The target was a Macro domain-containing protein from Micromonosporaceae, possibly a single domain of it: MHSATEDRSELLRACYQNSLRVADGLGAETIAFPLISAGIYRWPVDDAVRQALTVLRTAETDHLRTAYLVLFGPEVAATARTVAGV

The starting binder was a 123-residue nanobody: QVQLVESGGGLVQAGGSLRLSCAASESTFSIYILGWFRQAPGPEREFVATISLRDGSTYYRNSVKGRFTISRDNAKNTVYLQMNNMKPEDTAVYYCAAIYGQGLEIDFRDRYWGQGTQVTVSS

A model of the two together, with the target as the first chain:
Amino acid sequence: MHSATEDRSELLRACYQNSLRVADGLGAETIAFPLISAGIYRWPVDDAVRQALTVLRTAETDHLRTAYLVLFGPEVAATARTVAGV
Amino acid sequence: QVQLVESGGGLVQAGGSLRLSCAASESTFSIYILGWFRQAPGPEREFVATISLRDGSTYYRNSVKGRFTISRDNAKNTVYLQMNNMKPEDTAVYYCAAIYGQGLEIDFRDRYWGQGTQVTVSS
Repeated sequence: MHSATEDRSELLRACYQNSLRVADGLGAETIAFPLISAGIYRWPVDDAVRQALTVLRTAETDHLRTAYLVLFGPEVAATARTVAGV
Repeated sequence: QVQLVESGGGLVQAGGSLRLSCAASESTFSIYILGWFRQAPGPEREFVATISLRDGSTYYRNSVKGRFTISRDNAKNTVYLQMNNMKPEDTAVYYCAAIYGQGLEIDFRDRYWGQGTQVTVSS
């Protein structure tokens, strides 16, 4: 049984998963994502990045080779680099 | 280059349990995620579970949530997959995978695999 927080996390992950599936089906070789928060006010940046990277790092693709996570603002970028290990 | 050695596979009756181990070489300090994937006849290799070596966070395929648990022994470079309440659908070759995925650019091909261990669930 999922908690309310886990249900929102699954929705967030589904956004990335569905986008990857569509782009891969169209034969794309690259894709770029903004940091998706599913419209939820003040979703923690570190968790949003962790959710994105979890999906992207575990995806299997036929055509897609590269994904980029594109960040806006120095504070968001700094947090994301810490989570991503850079 | 990481070396991954899986162990613990075998034959189990439906409803039974197995525990897989994946020993990673000492040169794995730059690995960010260890995980398990599986490949059954016909379907493509599918994700099963991952654990972050940085913060211990875990992520599971929905069909195994509540039945499988991934864990890490911090004193050893070893990751475990405890598989409970196994079903015939879990029959597959299970692969340990290392994901180096640094940064915000993800290469979908940058994964290193063990040789695999067969898991067979009889009805």

The site spanned a target helix carrying Leu56 and Arg57, the following loop, and a strand from Thr66 to Leu69. The binder's CDR3 ran along that strand, with Leu104, Ile106 and Phe108 making backbone hydrogen bonds and packing their side chains against the target. Numbering is sequential along each chain and follows no antibody scheme.

All structures and outcomes were computed, and none was confirmed by experiment. Each variant was built on and compared with the reference, the best design up to that point.

T50L/L104Y seemed to lower predicted affinity. Binder Thr50 had only grazed target Thr58, whereas binder Leu104 had nestled among target Leu69, Leu71, Ala80 and Ala84. The variant could not be placed reliably. Tyrosine may have been too bulky for that nonpolar patch, though the edits were not separated.

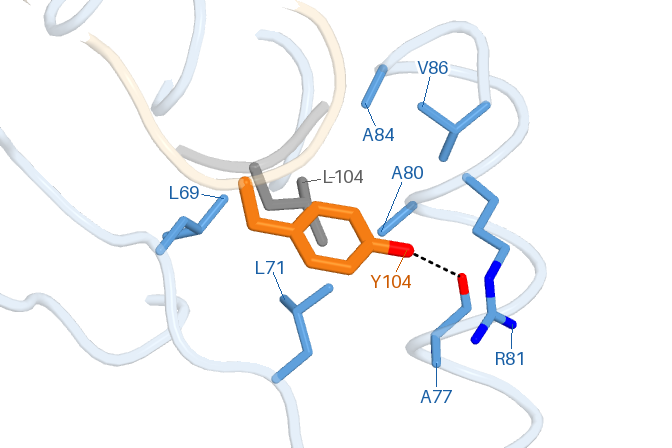
L104Y near target Leu69, Leu71, Ala80 and Ala84, with the old side chain gray, the new one orange and target residues blue. Each close-up shows one of several predicted models, with close polar atoms joined by dashes; some don't hold up in repeat predictions, and the text doesn't count them.

Carrying I106D/R109F, the modelled complex appeared far less stable than the reference and had no dependable pose. Binder Ile106 had packed against target Leu56 and Arg57, and binder Arg109 had hydrogen-bonded to the target backbone at Thr61, Asp62 and Leu64. Aspartate probably put charge into a nonpolar contact, while a phenylalanine side chain cannot donate such bonds.

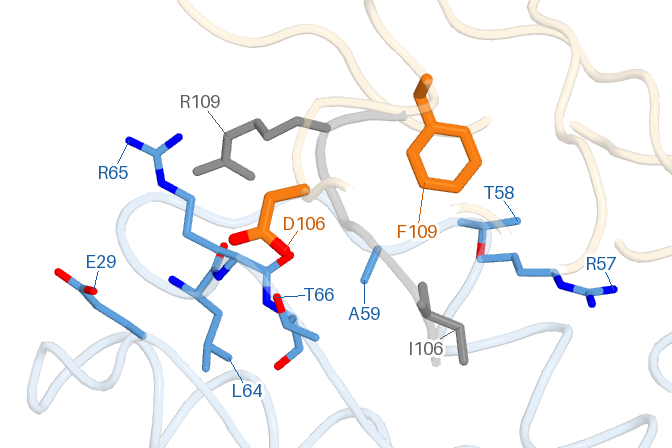
I106D/R109F laid onto the earlier pose, near target Arg57, Leu64 and Arg65.

Under Y59W/I106L, the interface was predicted to become weaker. Binder Tyr59, in CDR2, had rested on target Thr54, and binder Ile106 had paired its backbone with target Ala67. The new contacts were uncertain. Both edits were conservative, so shape may have mattered: tryptophan is larger, and leucine lacks the beta branch that suits an extended backbone.

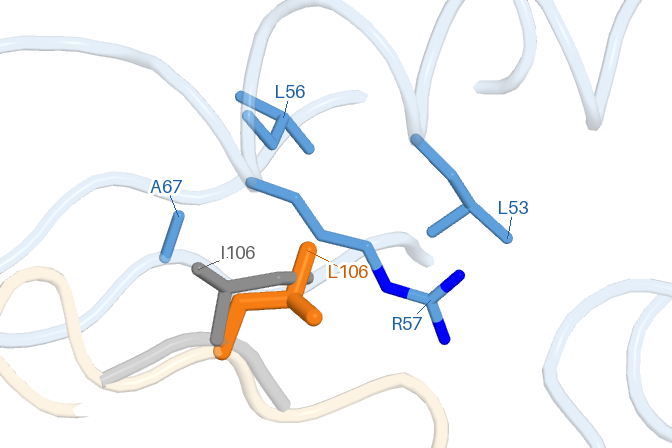
I106L among target Leu53, Leu56, Arg57 and Ala67.

R54N/G103H was expected to weaken binding. Binder Arg54, in CDR2, had hydrogen-bonded to the backbone of target Thr82 and Val83, and binder Gly103 to that of target Ala84. No trustworthy arrangement emerged; perhaps asparagine fell short, or histidine crowded a close backbone approach.

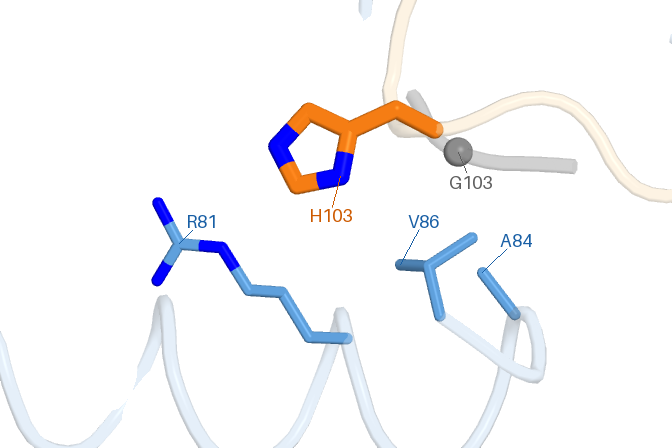
G103H beside target Arg81, Ala84 and Val86.

T50W/D55T seemed to leave predicted affinity about where it was. In CDR2, the tryptophan packed against target Leu53 and Arg57, while the threonine gave up a salt bridge to target Arg50 and only brushed Gly85 and Val86. The binder shifted: its Ser52 reached target Gly85, but its Lys65 lost a salt bridge to target Glu6. Gains apparently offset losses, and the starting design remained the reference.

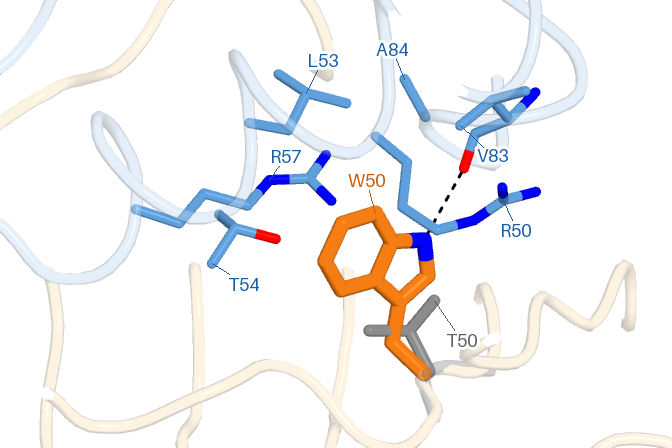
T50W near target Leu53, Thr54 and Arg57, with the old binder laid onto the new pose.

With Y32N/R111F, the computed complex appeared less stable than the reference. Binder Tyr32, in CDR1, had made only glancing contact, but binder Arg111, in CDR3, had hydrogen-bonded to the backbone of target Arg57 and Ala59. Losing that donor at the helix end was a plausible cause, although the variant's placement was unresolved.

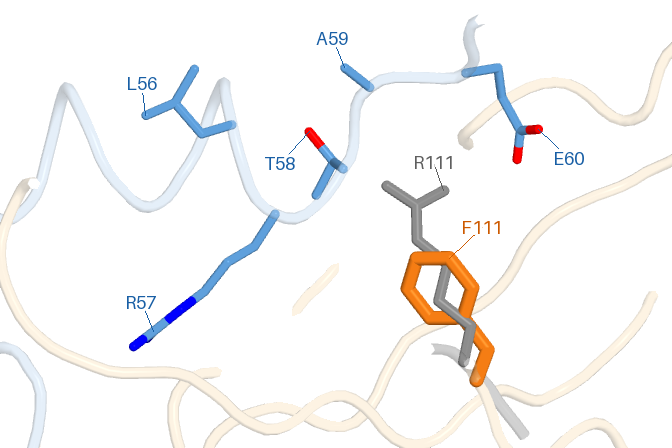
R111F laid onto the earlier pose, beside target Arg57, Ala59 and Glu60.

Under Q102S/R111K, the interface was predicted to become stronger. Binder Lys111 kept the hydrogen bond to target Ala59 and traded the one to Arg57 for a salt bridge with Glu60. Binder Ser102, like the glutamine, scarcely met the target. Elsewhere, binder Phe108 reached target Leu20, and binder Gly103 lost its backbone bond. The charge pair may have helped, but neither edit was isolated. Both entered the reference.

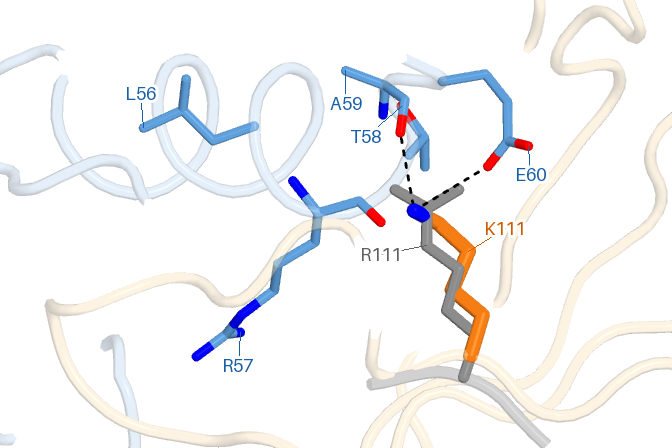
R111K beside target Arg57, Thr58, Ala59 and Glu60.

D107Q/K111Y was expected to weaken binding greatly. Binder Asp107 had lain lightly against target Arg65, and binder Lys111 had paired with target Glu60. No reliable pose remained, possibly because both edits removed a charge complementary to this target loop.

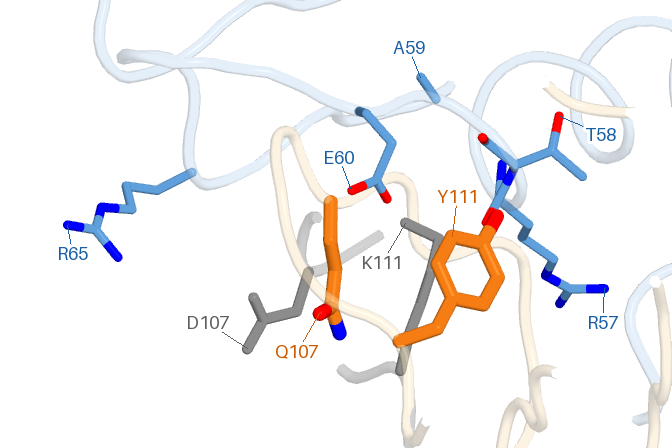
D107Q/K111Y laid onto the earlier pose, near target Ala59, Glu60 and Arg65.

I99Y/L104S seemed to leave predicted affinity far lower, with the binder's position undetermined. Binder Ile99, in CDR3, had leaned on target Arg57, and binder Leu104 on target Leu69, Leu71 and Ala80. Small, polar serine probably left that patch unfilled. Together with the earlier tyrosine, it suggested a preference for a medium-sized aliphatic side chain, though both came with other edits.

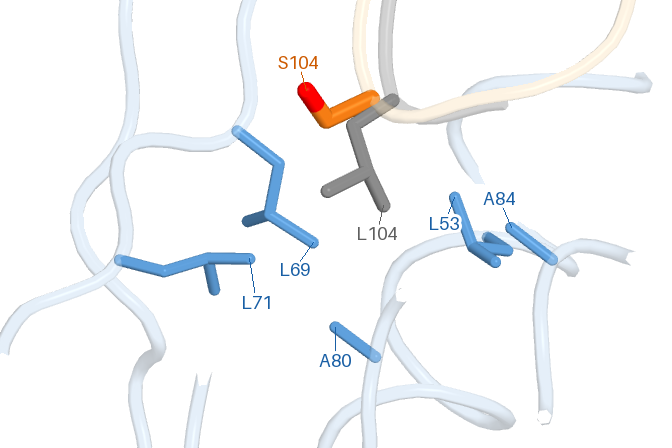
L104S among target Leu53, Leu69, Leu71 and Ala80.

Carrying Y59F/F108K, the modelled complex appeared much less stable than the reference. Binder Phe108 had been enclosed by target residues including Leu20, Leu56, Leu64 and Ala67. The new contacts could not be trusted, but putting a charge into that largely nonpolar pocket seemed a likelier cause than removing the hydroxyl of binder Tyr59.

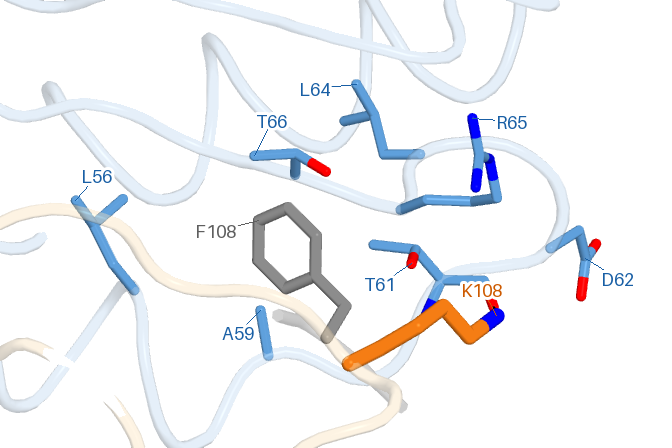
F108K among target Leu56, Ala59, Thr61 and Leu64.

Under I31T/G101L, the computed interface became stronger. Binder position 31, in CDR1, made no lasting target contact before or after. In CDR3, Gly101 had grazed target Arg57, and the leucine also brushed target Ala84 and Val86. Binder Tyr59 gained packing with target Arg13, while binder Ile106 lost its packing with target Arg57. These small changes did not clearly explain the gain. Both edits were carried forward.

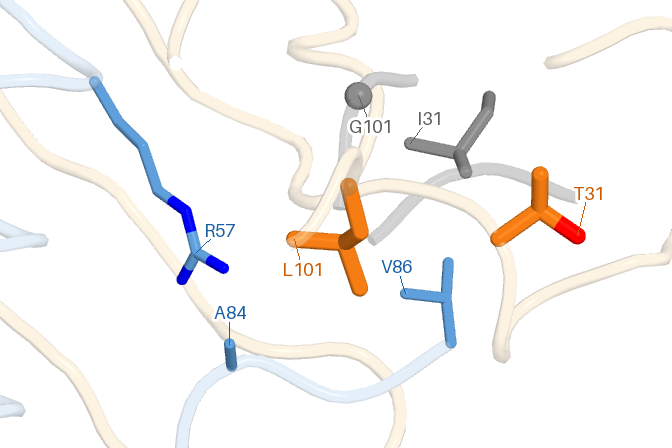
I31T/G101L with target Arg57, Ala84 and Val86.

F29L/Y100V was expected to strengthen binding. Neither binder position, in CDR1 and CDR3 respectively, touched the target consistently with either side chain. A salt bridge appeared between binder framework Arg45 and target Glu60, so the effect may have been indirect, through how the loops settled. This variant became the reference.

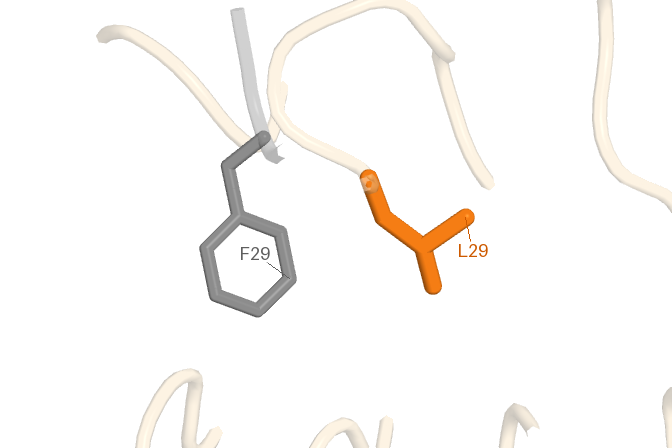
F29L, with no target residue close enough to be drawn.

I99Q/L101E seemed to reduce predicted affinity sharply. Binder Ile99 had packed against target Arg57, which binder Leu101 had skimmed. Glutamate might look a natural partner for arginine, yet no credible pose formed. Nonpolar contact with the arginine's long side chain may have mattered more than an opposite charge nearby.

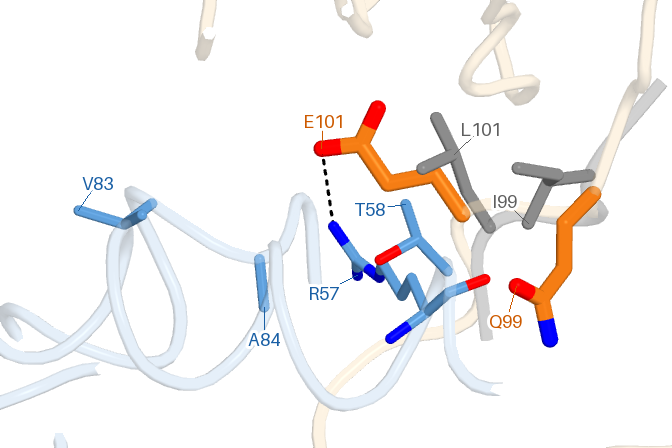
I99Q/L101E near target Arg57, Thr58, Val83 and Ala84.

With I106E/D107E, the computed complex appeared far less stable than the reference, and its geometry was uncertain. In the reference, binder Ile106 now packed against target Leu53, Leu56 and Arg57, and binder Asp107 formed a salt bridge with target Arg65. As with aspartate earlier, burying an acid at position 106 was the likely cost, although the longer side chain at 107 could also have disturbed the bridge.

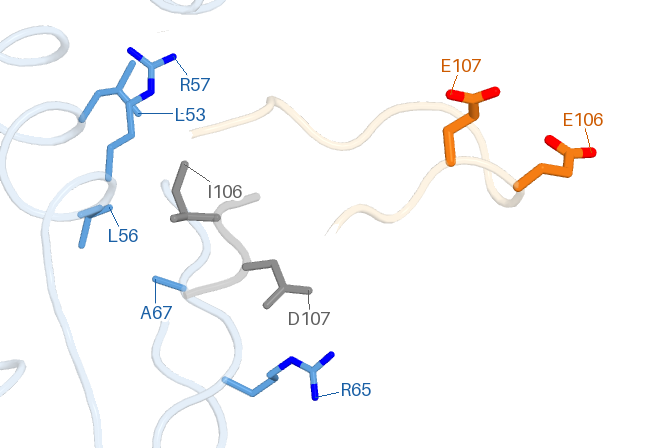
I106E/D107E laid onto the earlier pose, near target Leu53, Leu56, Arg57 and Arg65.

Under L101K/D107V, the interface was predicted to become much weaker. Lysine brought positive charge to a position beside target Arg57, and valine removed the acidic partner of target Arg65. Poorer charge matching was a reasonable inference, though no settled pose was available to support it.

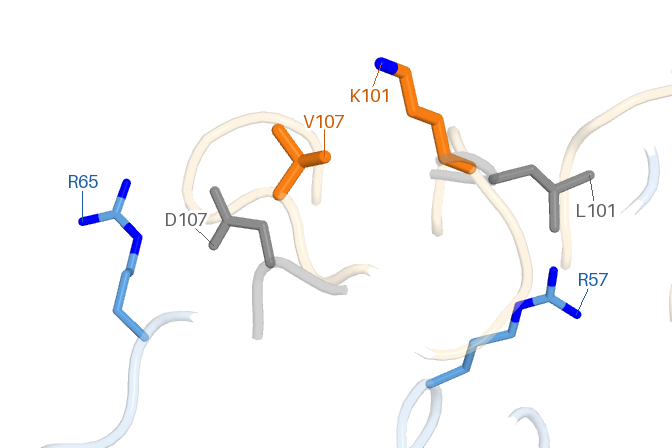
L101K/D107V laid onto the earlier pose, with target Arg57 and Arg65.

S102P/K111R was expected to weaken binding substantially. Binder Arg111 kept the bonds to target Ala59 and Glu60 and regained the one to Arg57, while binder position 102 stayed clear of the target. These local contacts did not explain the drop. However, binder Arg45 lost target Glu60, and binder Phe108 lost target Leu20. Proline may have distorted CDR3, or the larger arginine may have displaced its neighbours.

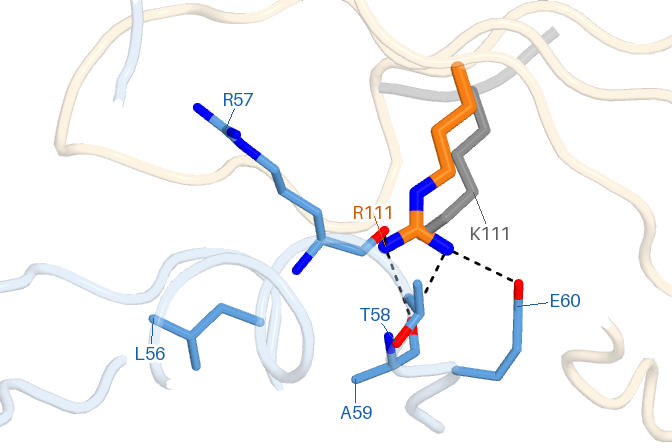
K111R beside target Arg57, Ala59 and Glu60.

I106Y/R109V seemed to leave predicted affinity much lower, and the binder could not be positioned with confidence. Tyrosine probably fitted poorly where isoleucine had met target Leu53, Leu56 and Arg57. Valine, like phenylalanine before it, could not reproduce the hydrogen bonds from binder Arg109 to the target loop.

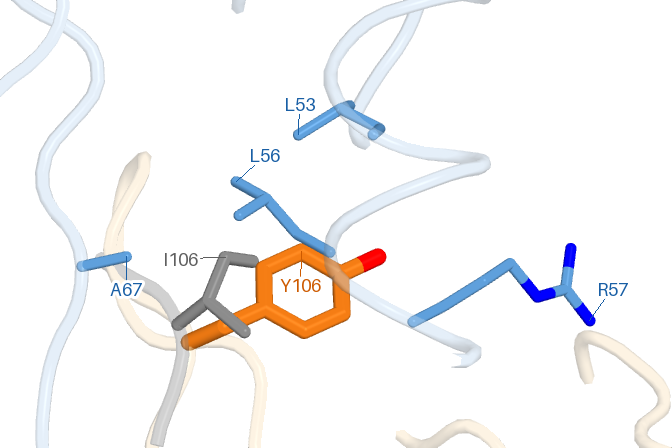
I106Y among target Leu53, Leu56, Arg57 and Ala67.

The best design carried F29L/I31T/Y100V/G101L/Q102S/R111K, had a confidently modelled interface and was predicted to bind far better than the start: QVQLVESGGGLVQAGGSLRLSCAASESTLSTYILGWFRQAPGPEREFVATISLRDGSTYYRNSVKGRFTISRDNAKNTVYLQMNNMKPEDTAVYYCAAIVLSGLEIDFRDKYWGQGTQVTVSS

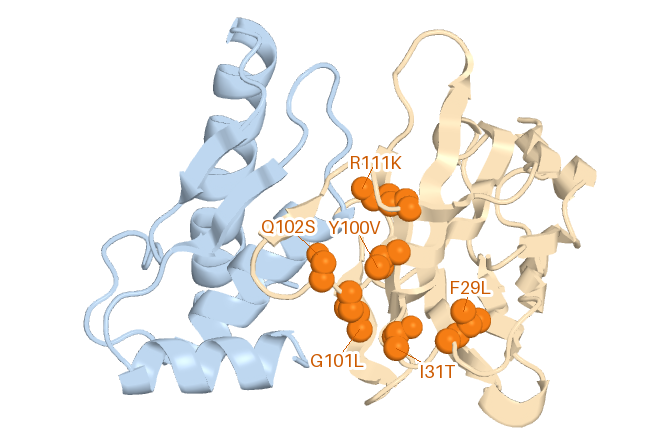
The final complex, with the target pale blue, the binder pale orange and side chains that differ from the start as orange spheres.

The predictions favored a CDR3 whose backbone paired with target Arg65, Ala67 and Leu69 and whose alternating side chains covered nonpolar surface. That meant leucine at binder position 104, isoleucine at 106 and phenylalanine at 108, with Ile99 against target Arg57. Around this core they favored polar partners for the target loop: binder Asp107 for target Arg65, binder Arg109 for the loop backbone, and binder Lys111 and Arg45 for target Glu60.

Apart from the lysine at 111, the edits in improved variants lay at binder positions with little or no target contact. The predictions disfavored charge at 106 or 108, reshaping 104 or 106, nonpolar or aromatic residues at 109 or 111, replacing Ile99 or Asp107, either charge at 101, and proline at 102. Because every variant combined two edits, each single-position preference remained an inference.